Student: The target is an SRPBCC domain-containing protein, or possibly one domain of it.

Target sequence: MPRPFWSSGIASGPGSESPSPPPPPPPPTRSERVLGHRLTSEIEIEAEAERVWAILTDFGAYPEWNPFVRAIEGALAPGARLAVLLQPSGTRAMAFRPTLQVVEAPRELRWLGRVLMPGIFDGEHRFVIEVLGAGRLRFEQSERFSGILVPFMRRSLDRDARRGFAEMNAALKARAEGGAGTA

Starting binder sequence: DKELDKLFKDLKDLIQKHIKDMDPEERKAVLKLYRKVLKAKEIDDDDDRFAALEKIAKNFRDEASDYYANQ

In silico complex, binder last:
Amino acid sequence: MPRPFWSSGIASGPGSESPSPPPPPPPPTRSERVLGHRLTSEIEIEAEAERVWAILTDFGAYPEWNPFVRAIEGALAPGARLAVLLQPSGTRAMAFRPTLQVVEAPRELRWLGRVLMPGIFDGEHRFVIEVLGAGRLRFEQSERFSGILVPFMRRSLDRDARRGFAEMNAALKARAEGGAGTA
Amino acid sequence: DKELDKLFKDLKDLIQKHIKDMDPEERKAVLKLYRKVLKAKEIDDDDDRFAALEKIAKNFRDEASDYYANQ
């Protein structure tokens, strides 16, 4: 239940027990500003890897379930240029044209987006399915941002991407587990 | 500031490397970015300069998004 860490002073609603929120992450070091920025998320899903892979790669169905990657079009093949519409909650929709780099069924889907040219604002988006046992897996979604403009956008990237990843991860889990039928 | 000077030099070098491969709209956007970044470099106050660069970066992303949406 990852709500924003900000809380009492402004937020309504007294808590019952008052768990202390974790401290905010430290500010980025100088090296992090120069080398780029990486965000990662994960969720455990009770489903077969092939089921999750089928949902993840059925690009045409994304508008039906994905609250973060609102639309995606293109061939499911390395080298294909995709059309992607992202909209983290609370933000404007953003269009971009990444290139698929890895399509490794049922384990990894990865694309690379560049804003106009390499090195200004690049994003490598990665989905990884790790089997943990029969009918149980870990889904990882991550992004490595790099480029000259990244240091100046770090706070908004942290907030918006973390929220988008978490919302997509939960939606994928719900779709994969909801179609499993009787357990 | 040495790190900022390097970043600005790196932007110039990246543009020179890639500009011939860009279509006219992409080239126009990248050169506009470069001019804005150079102007922001002239801001003496560190906090004001960072805020200007934040705005420049967000506007560039938004402009690129509009470009891609119209492709």

Tutor: Every structure and outcome here is predicted by computation, and none has been tested experimentally.

Student: The first trial is K58F in the binder's third helix, where the lysine only grazes target M153. What happens?

Tutor: It ranks higher than the starting design and becomes the reference, the design to beat. F58 rests against target M153 and S156. A phenylalanine ring probably covers the greasy methionine better than a charged side chain can.

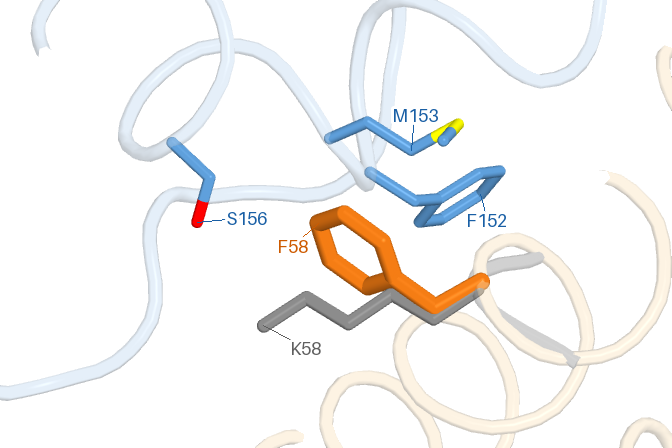
K58F near target F152, M153 and S156, with the old side chain gray, the new one orange and target residues blue. In every panel, a dashed line is a polar contact in that particular model; only those that persist from model to model count as bonds in the text.

Student: What about Y68V, further along that helix? The tyrosine lies against target A95, F96, R97 and L116, and hydrogen bonds to the backbone of R114 and L116.

Tutor: The calculation disfavors it, so Y68 stays. Valine merely brushes target R97. It seems too short to span this patch, and it has no hydroxyl to offer the backbone.

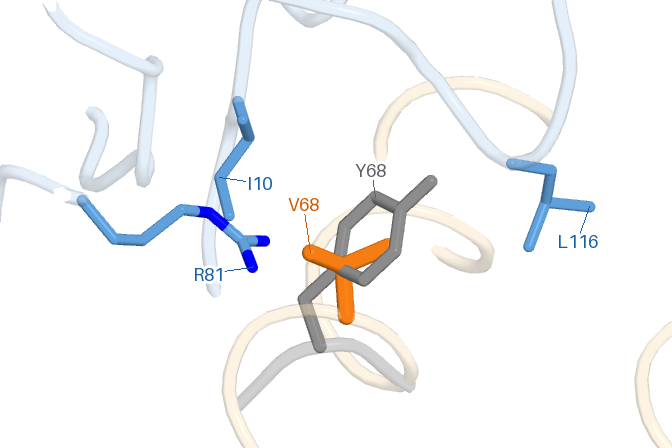
Y68V with target I10, R81 and L116.

Student: Next come E26K, F60Q and Y68R together. E26, in the second helix, skims target L116. F60, in the third, sits among target V115, L116, I120 and L149, and Y68 has the contacts just described.

Tutor: This ranks far lower and is dropped. The binder settles in a different position, with K26 against target L116, Q60 keeping only V115, and R68 hardly reaching A95. Trading both aromatic rings for polar side chains is the likely cost, though the trial cannot apportion it.

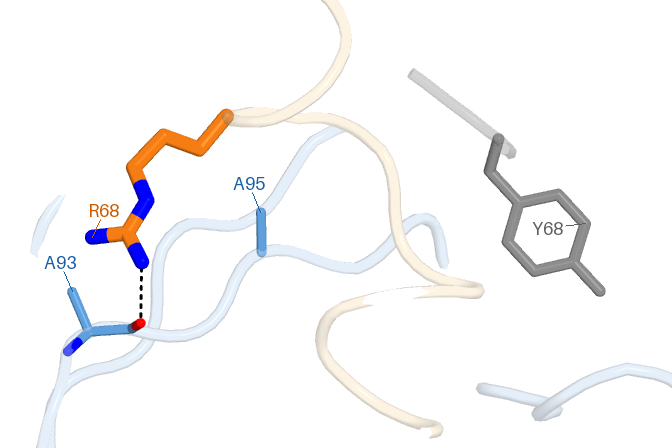
Y68R with target A93 and A95.

Student: And E3R, L11V and F60N? In the first helix, E3 hydrogen bonds to the backbone of target R30 and L11 touches target I120. F60 occupies its nonpolar patch.

Tutor: The variant underperforms badly in silico, and the reference stands. The binder cannot be placed reliably, so there are no new contacts to read. A small polar asparagine among nonpolar target residues is a plausible cause, but the other replacements may contribute.

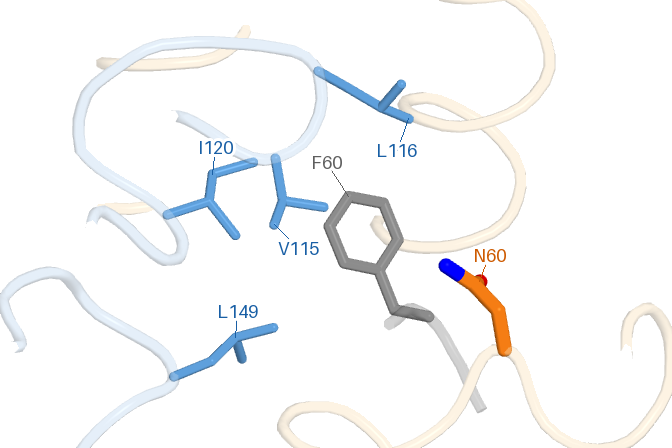
F60N laid onto the reference's pose, with target V115, L116, I120 and L149.

Student: How does H18Y fare? This first-helix histidine leans on target M117 and P118.

Tutor: It ranks about level with the reference and is not kept. Tyrosine meets the same target residues, which suggests that either ring can cover this stretch of loop.

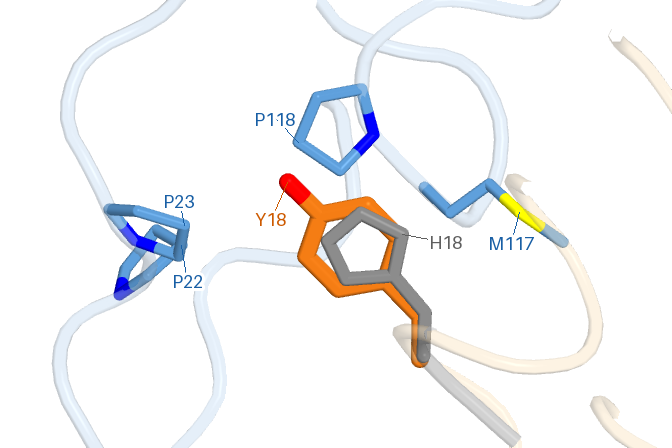
H18Y with target P22, P23, M117 and P118.

Student: Now M22I, A29F and N70Y. M22, in the loop after the first helix, contacts target M117. A29, in the second helix, grazes target L116, and N70, near the binder's end, grazes target R3 and W6.

Tutor: The calculation has no real preference, so none is carried forward. F29 now presses on target L116, while I22 has only a light hold on L116 and M117, and Y70 skims P2. A gain at 29 may offset a loss at 22, or each may matter little.

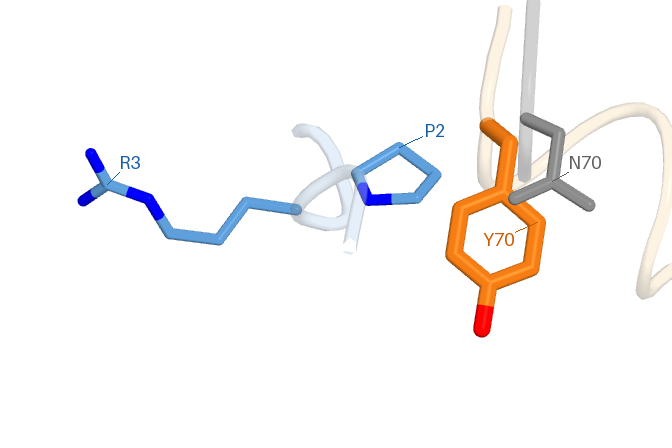
N70Y with target P2 and R3.

Student: What does E3A do, given the glutamate's hydrogen bond to the backbone of target R30?

Tutor: The ranking is essentially unchanged, and E3 remains. Alanine makes no lasting contact with the target, so that bond appears dispensable. Exposed hydrogen bonds often add little, because water can satisfy the same groups.

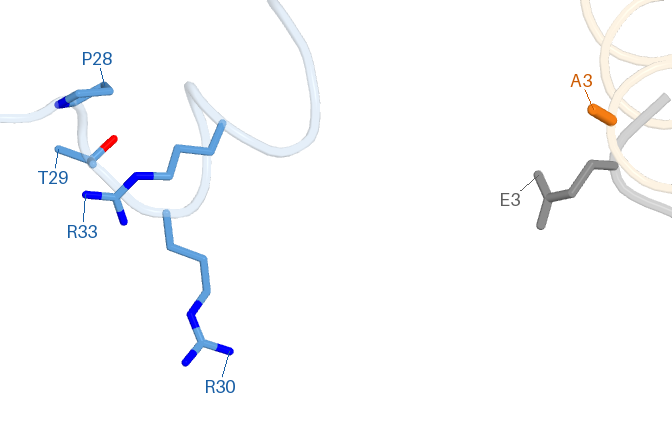
E3A with target P28, T29, R30 and R33.

Student: What about M22L, at the loop methionine that touches target M117?

Tutor: It outperforms the reference in silico and takes its place. Leucine touches the same M117, so the contacts do not explain the gain. Perhaps it offers similar nonpolar reach with less flexibility, in a shape that suits the spot.

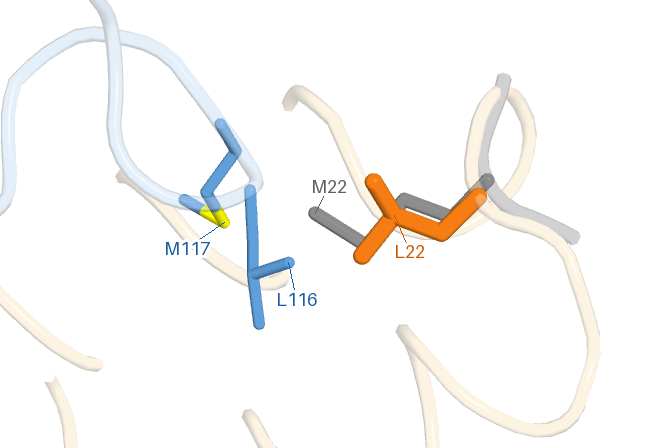
M22L with target L116 and M117.

Student: Then E54Q, in the third helix, where the glutamate lies against target F152?

Tutor: It ranks about the same and is set aside. Glutamine stays against F152 and adds a hydrogen bond to its backbone. Neither that bond nor the removed charge seems to count for much.

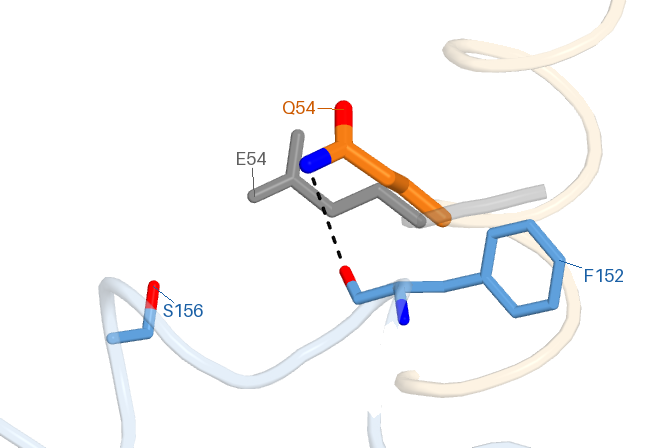
E54Q with target F152 and S156.

Student: Next are I15E, L53G and Y68F. I15, in the first helix, touches target M117, and L53, in the third, touches target F152. Y68 covers target A95 to R97 and L116, and bonds to the backbone of R114 and L116.

Tutor: The combination ranks lower, leaving the reference as it is. E15 and G53 scarcely reach their partners. F68 still covers target A95 to R97, but loses the hydrogen bonds and the L116 contact. Any of these could matter, and glycine also tends to destabilize a helix.

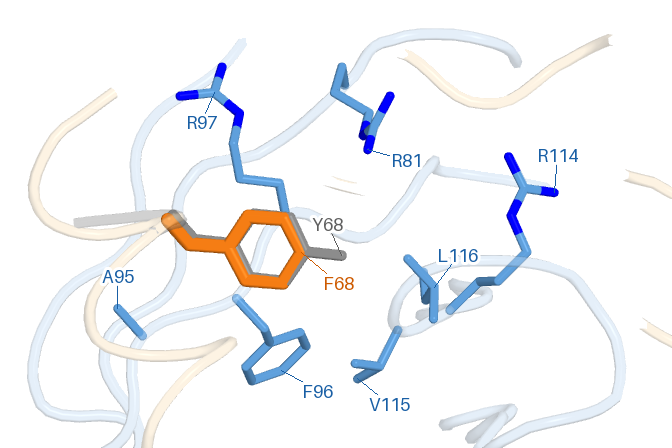
Y68F with target R81, A95 to R97, and R114 to L116.

Student: And L33Y, L53E and R61K? L33, in the second helix, meets target I120 and L149, and L53 meets target F152. R61, in the third helix, lies along target M94, F121 and M153.

Tutor: These are strongly disfavored by the calculation and discarded. No trustworthy arrangement of the complex emerges. Tyrosine may crowd the space at 33, and glutamate may bring a charge into a greasy patch, but the effects cannot be separated.

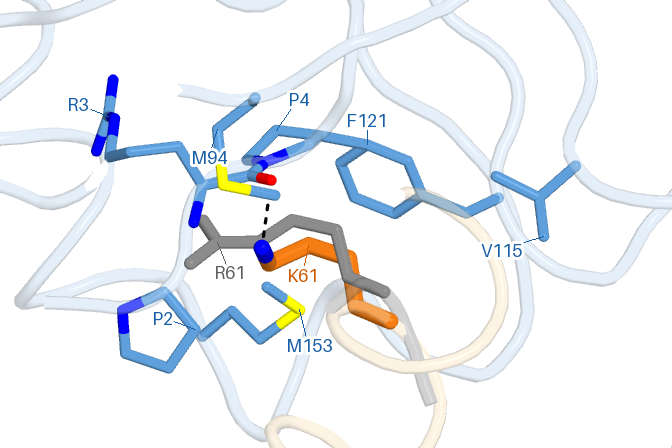
R61K with target residues including M94, V115, F121 and M153.

Student: What of K6R, L11M and A57L? K6, in the first helix, is near the like charge of target R30, and L11 touches target I120 and I148. A57, in the third helix, nestles against target L149 and M153.

Tutor: The variant ranks much lower and is not adopted. R6 touches target R30 and nears another positive charge, target R33, while M11 keeps only I148. L57 adds target F152, yet binder L33 loses I120 and L149, and binder V30 loses M117. The bulkier residue at 57 may wedge the second helix away, although charge repulsion could also contribute.

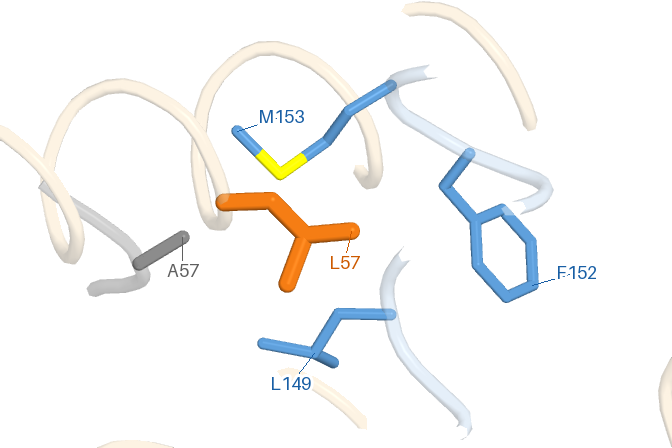
A57L with target L149, F152 and M153.

Student: H18Y comes up again, now with L22 in the binder. The histidine still contacts target M117 and P118. What is the result?

Tutor: Again it neither outperforms nor underperforms in silico, so H18 stays. Tyrosine keeps the same partners, and its larger ring apparently adds nothing useful.

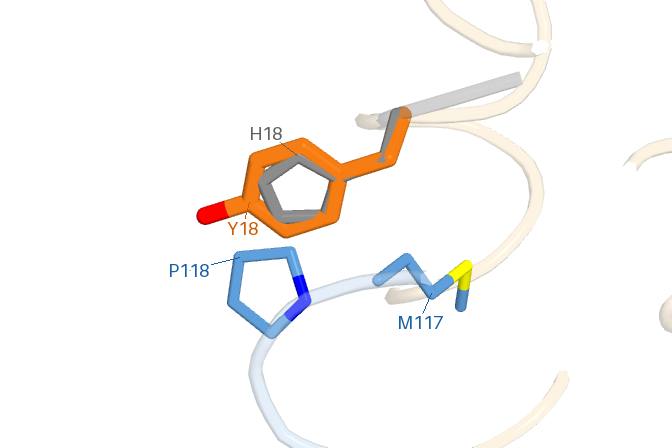
H18Y with target M117 and P118.

Student: How about L7M, where the first-helix leucine touches target I148 and F152?

Tutor: The two rank about evenly, and the leucine is retained. Methionine reaches both residues too, so this site probably accepts either nonpolar shape.

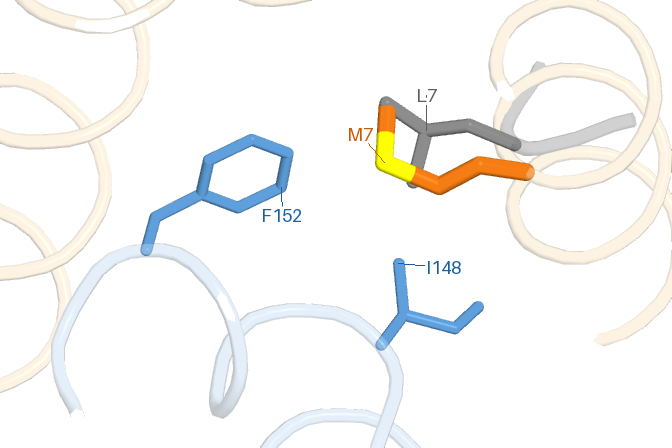
L7M with target I148 and F152.

Student: And L53M by itself, at the leucine resting on target F152?

Tutor: The calculation favors neither, so L53 remains. Methionine preserves the contact with F152, presumably covering the ring about as well.

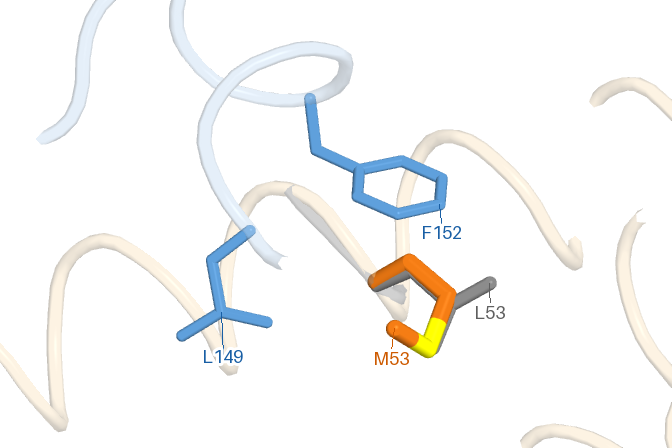
L53M with target L149 and F152.

Student: Now L53V, D62E and Y68V, all in the third helix. L53 touches target F152, D62 forms a salt bridge with target R92, and Y68 holds target A95 to R97, R114 and L116.

Tutor: This underperforms in silico and is left behind. V53 keeps F152 and E62 keeps the salt bridge. V68 reaches target A95 to R97 this time, but lacks the backbone hydrogen bonds. Since Y68V ranked lower on its own, it is the likeliest cause, though binder F58 also loses target M153 and binder L33 loses target L149.

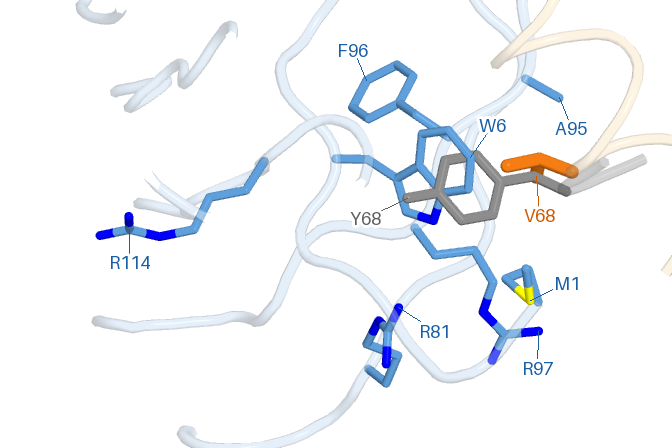
Y68V with target residues including R81, A95, F96, R97 and R114.

Student: What happens with L22A, at the loop leucine against target M117?

Tutor: It ranks lower, so L22 stays. Alanine only just reaches M117. Together with the earlier trials, this suggests that the position needs a sizeable nonpolar side chain, with leucine fitting better than methionine.

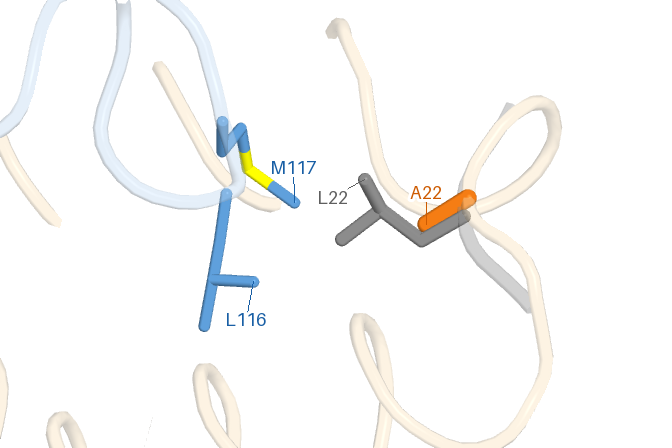
L22A with target L116 and M117.

Student: What about D10K, F60Y and R61M? D10, in the first helix, forms a salt bridge with target R30. F60 sits among target V115, L116, I120 and L149, and R61 lies along target M94, F121 and M153.

Tutor: The set is favored by the calculation and becomes the reference. K10 gives up the salt bridge and lies against target L35 and I148, presumably using its hydrocarbon stem. Y60 keeps the ring's contacts and adds a hydrogen bond to the backbone of target V115. M61 touches target V115, F121 and M153, a nonpolar setting that may suit it better than arginine. None was tried alone, so the credit belongs to the group.

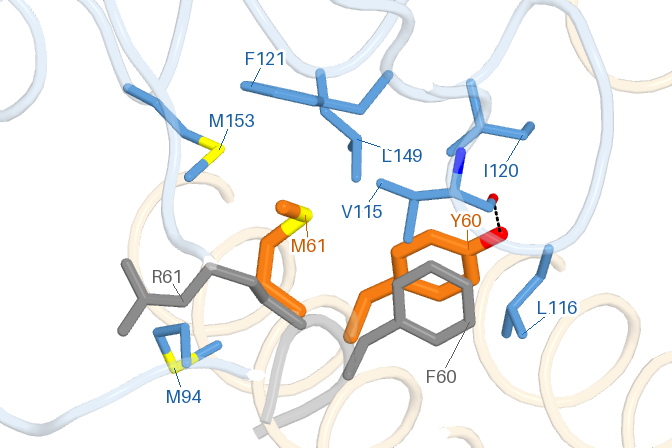
F60Y and R61M with target M94, V115, L116, I120, F121, L149 and M153.

Student: Which design comes out best overall?

Tutor: That last one, carrying D10K, M22L, K58F, F60Y and R61M. It ranks far higher than the start, and its interface is predicted with confidence.

Final binder sequence: DKELDKLFKKLKDLIQKHIKDLDPEERKAVLKLYRKVLKAKEIDDDDDRFAALEKIAFNYMDEASDYYANQ

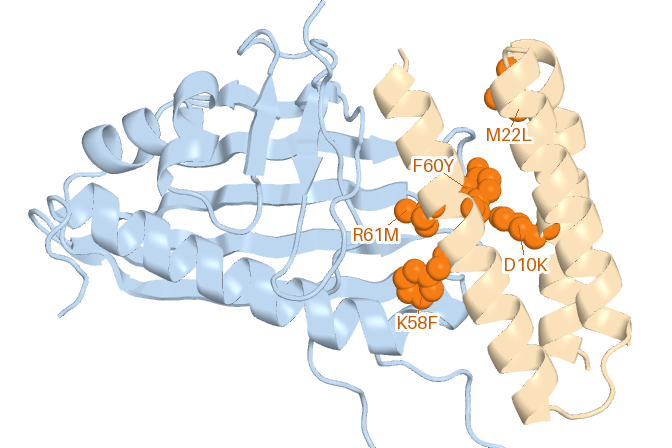
The final complex, with the target pale blue, the binder pale orange and side chains that differ from the start as orange spheres.

Student: So what does this target want from a binder?

Tutor: The predictions favor nonpolar cover for the target's loop from V115 to F121 and its surface from I148 to M153, with hydrogen bonds to the backbone in and beside that loop. The binder's third helix carries much of this. It does best with phenylalanine at 58 against target M153 and tyrosine at 68, where the ring and hydroxyl both appear useful. An aromatic ring at 60 also looks important, and the best design pairs tyrosine there with methionine at 61.

Elsewhere in the binder, leucine is preferred at 22, against target M117. Leucine or methionine serves at 7 and 53, and histidine or tyrosine at 18. The polar contacts tried at 3 and 54 make little difference.

The calculation disfavors shrinking 22 to alanine or 68 to valine. On weaker evidence, since these came only in combinations, it also argues against glutamine or asparagine at 60, glycine or glutamate at 53, and added bulk at 33 or 57.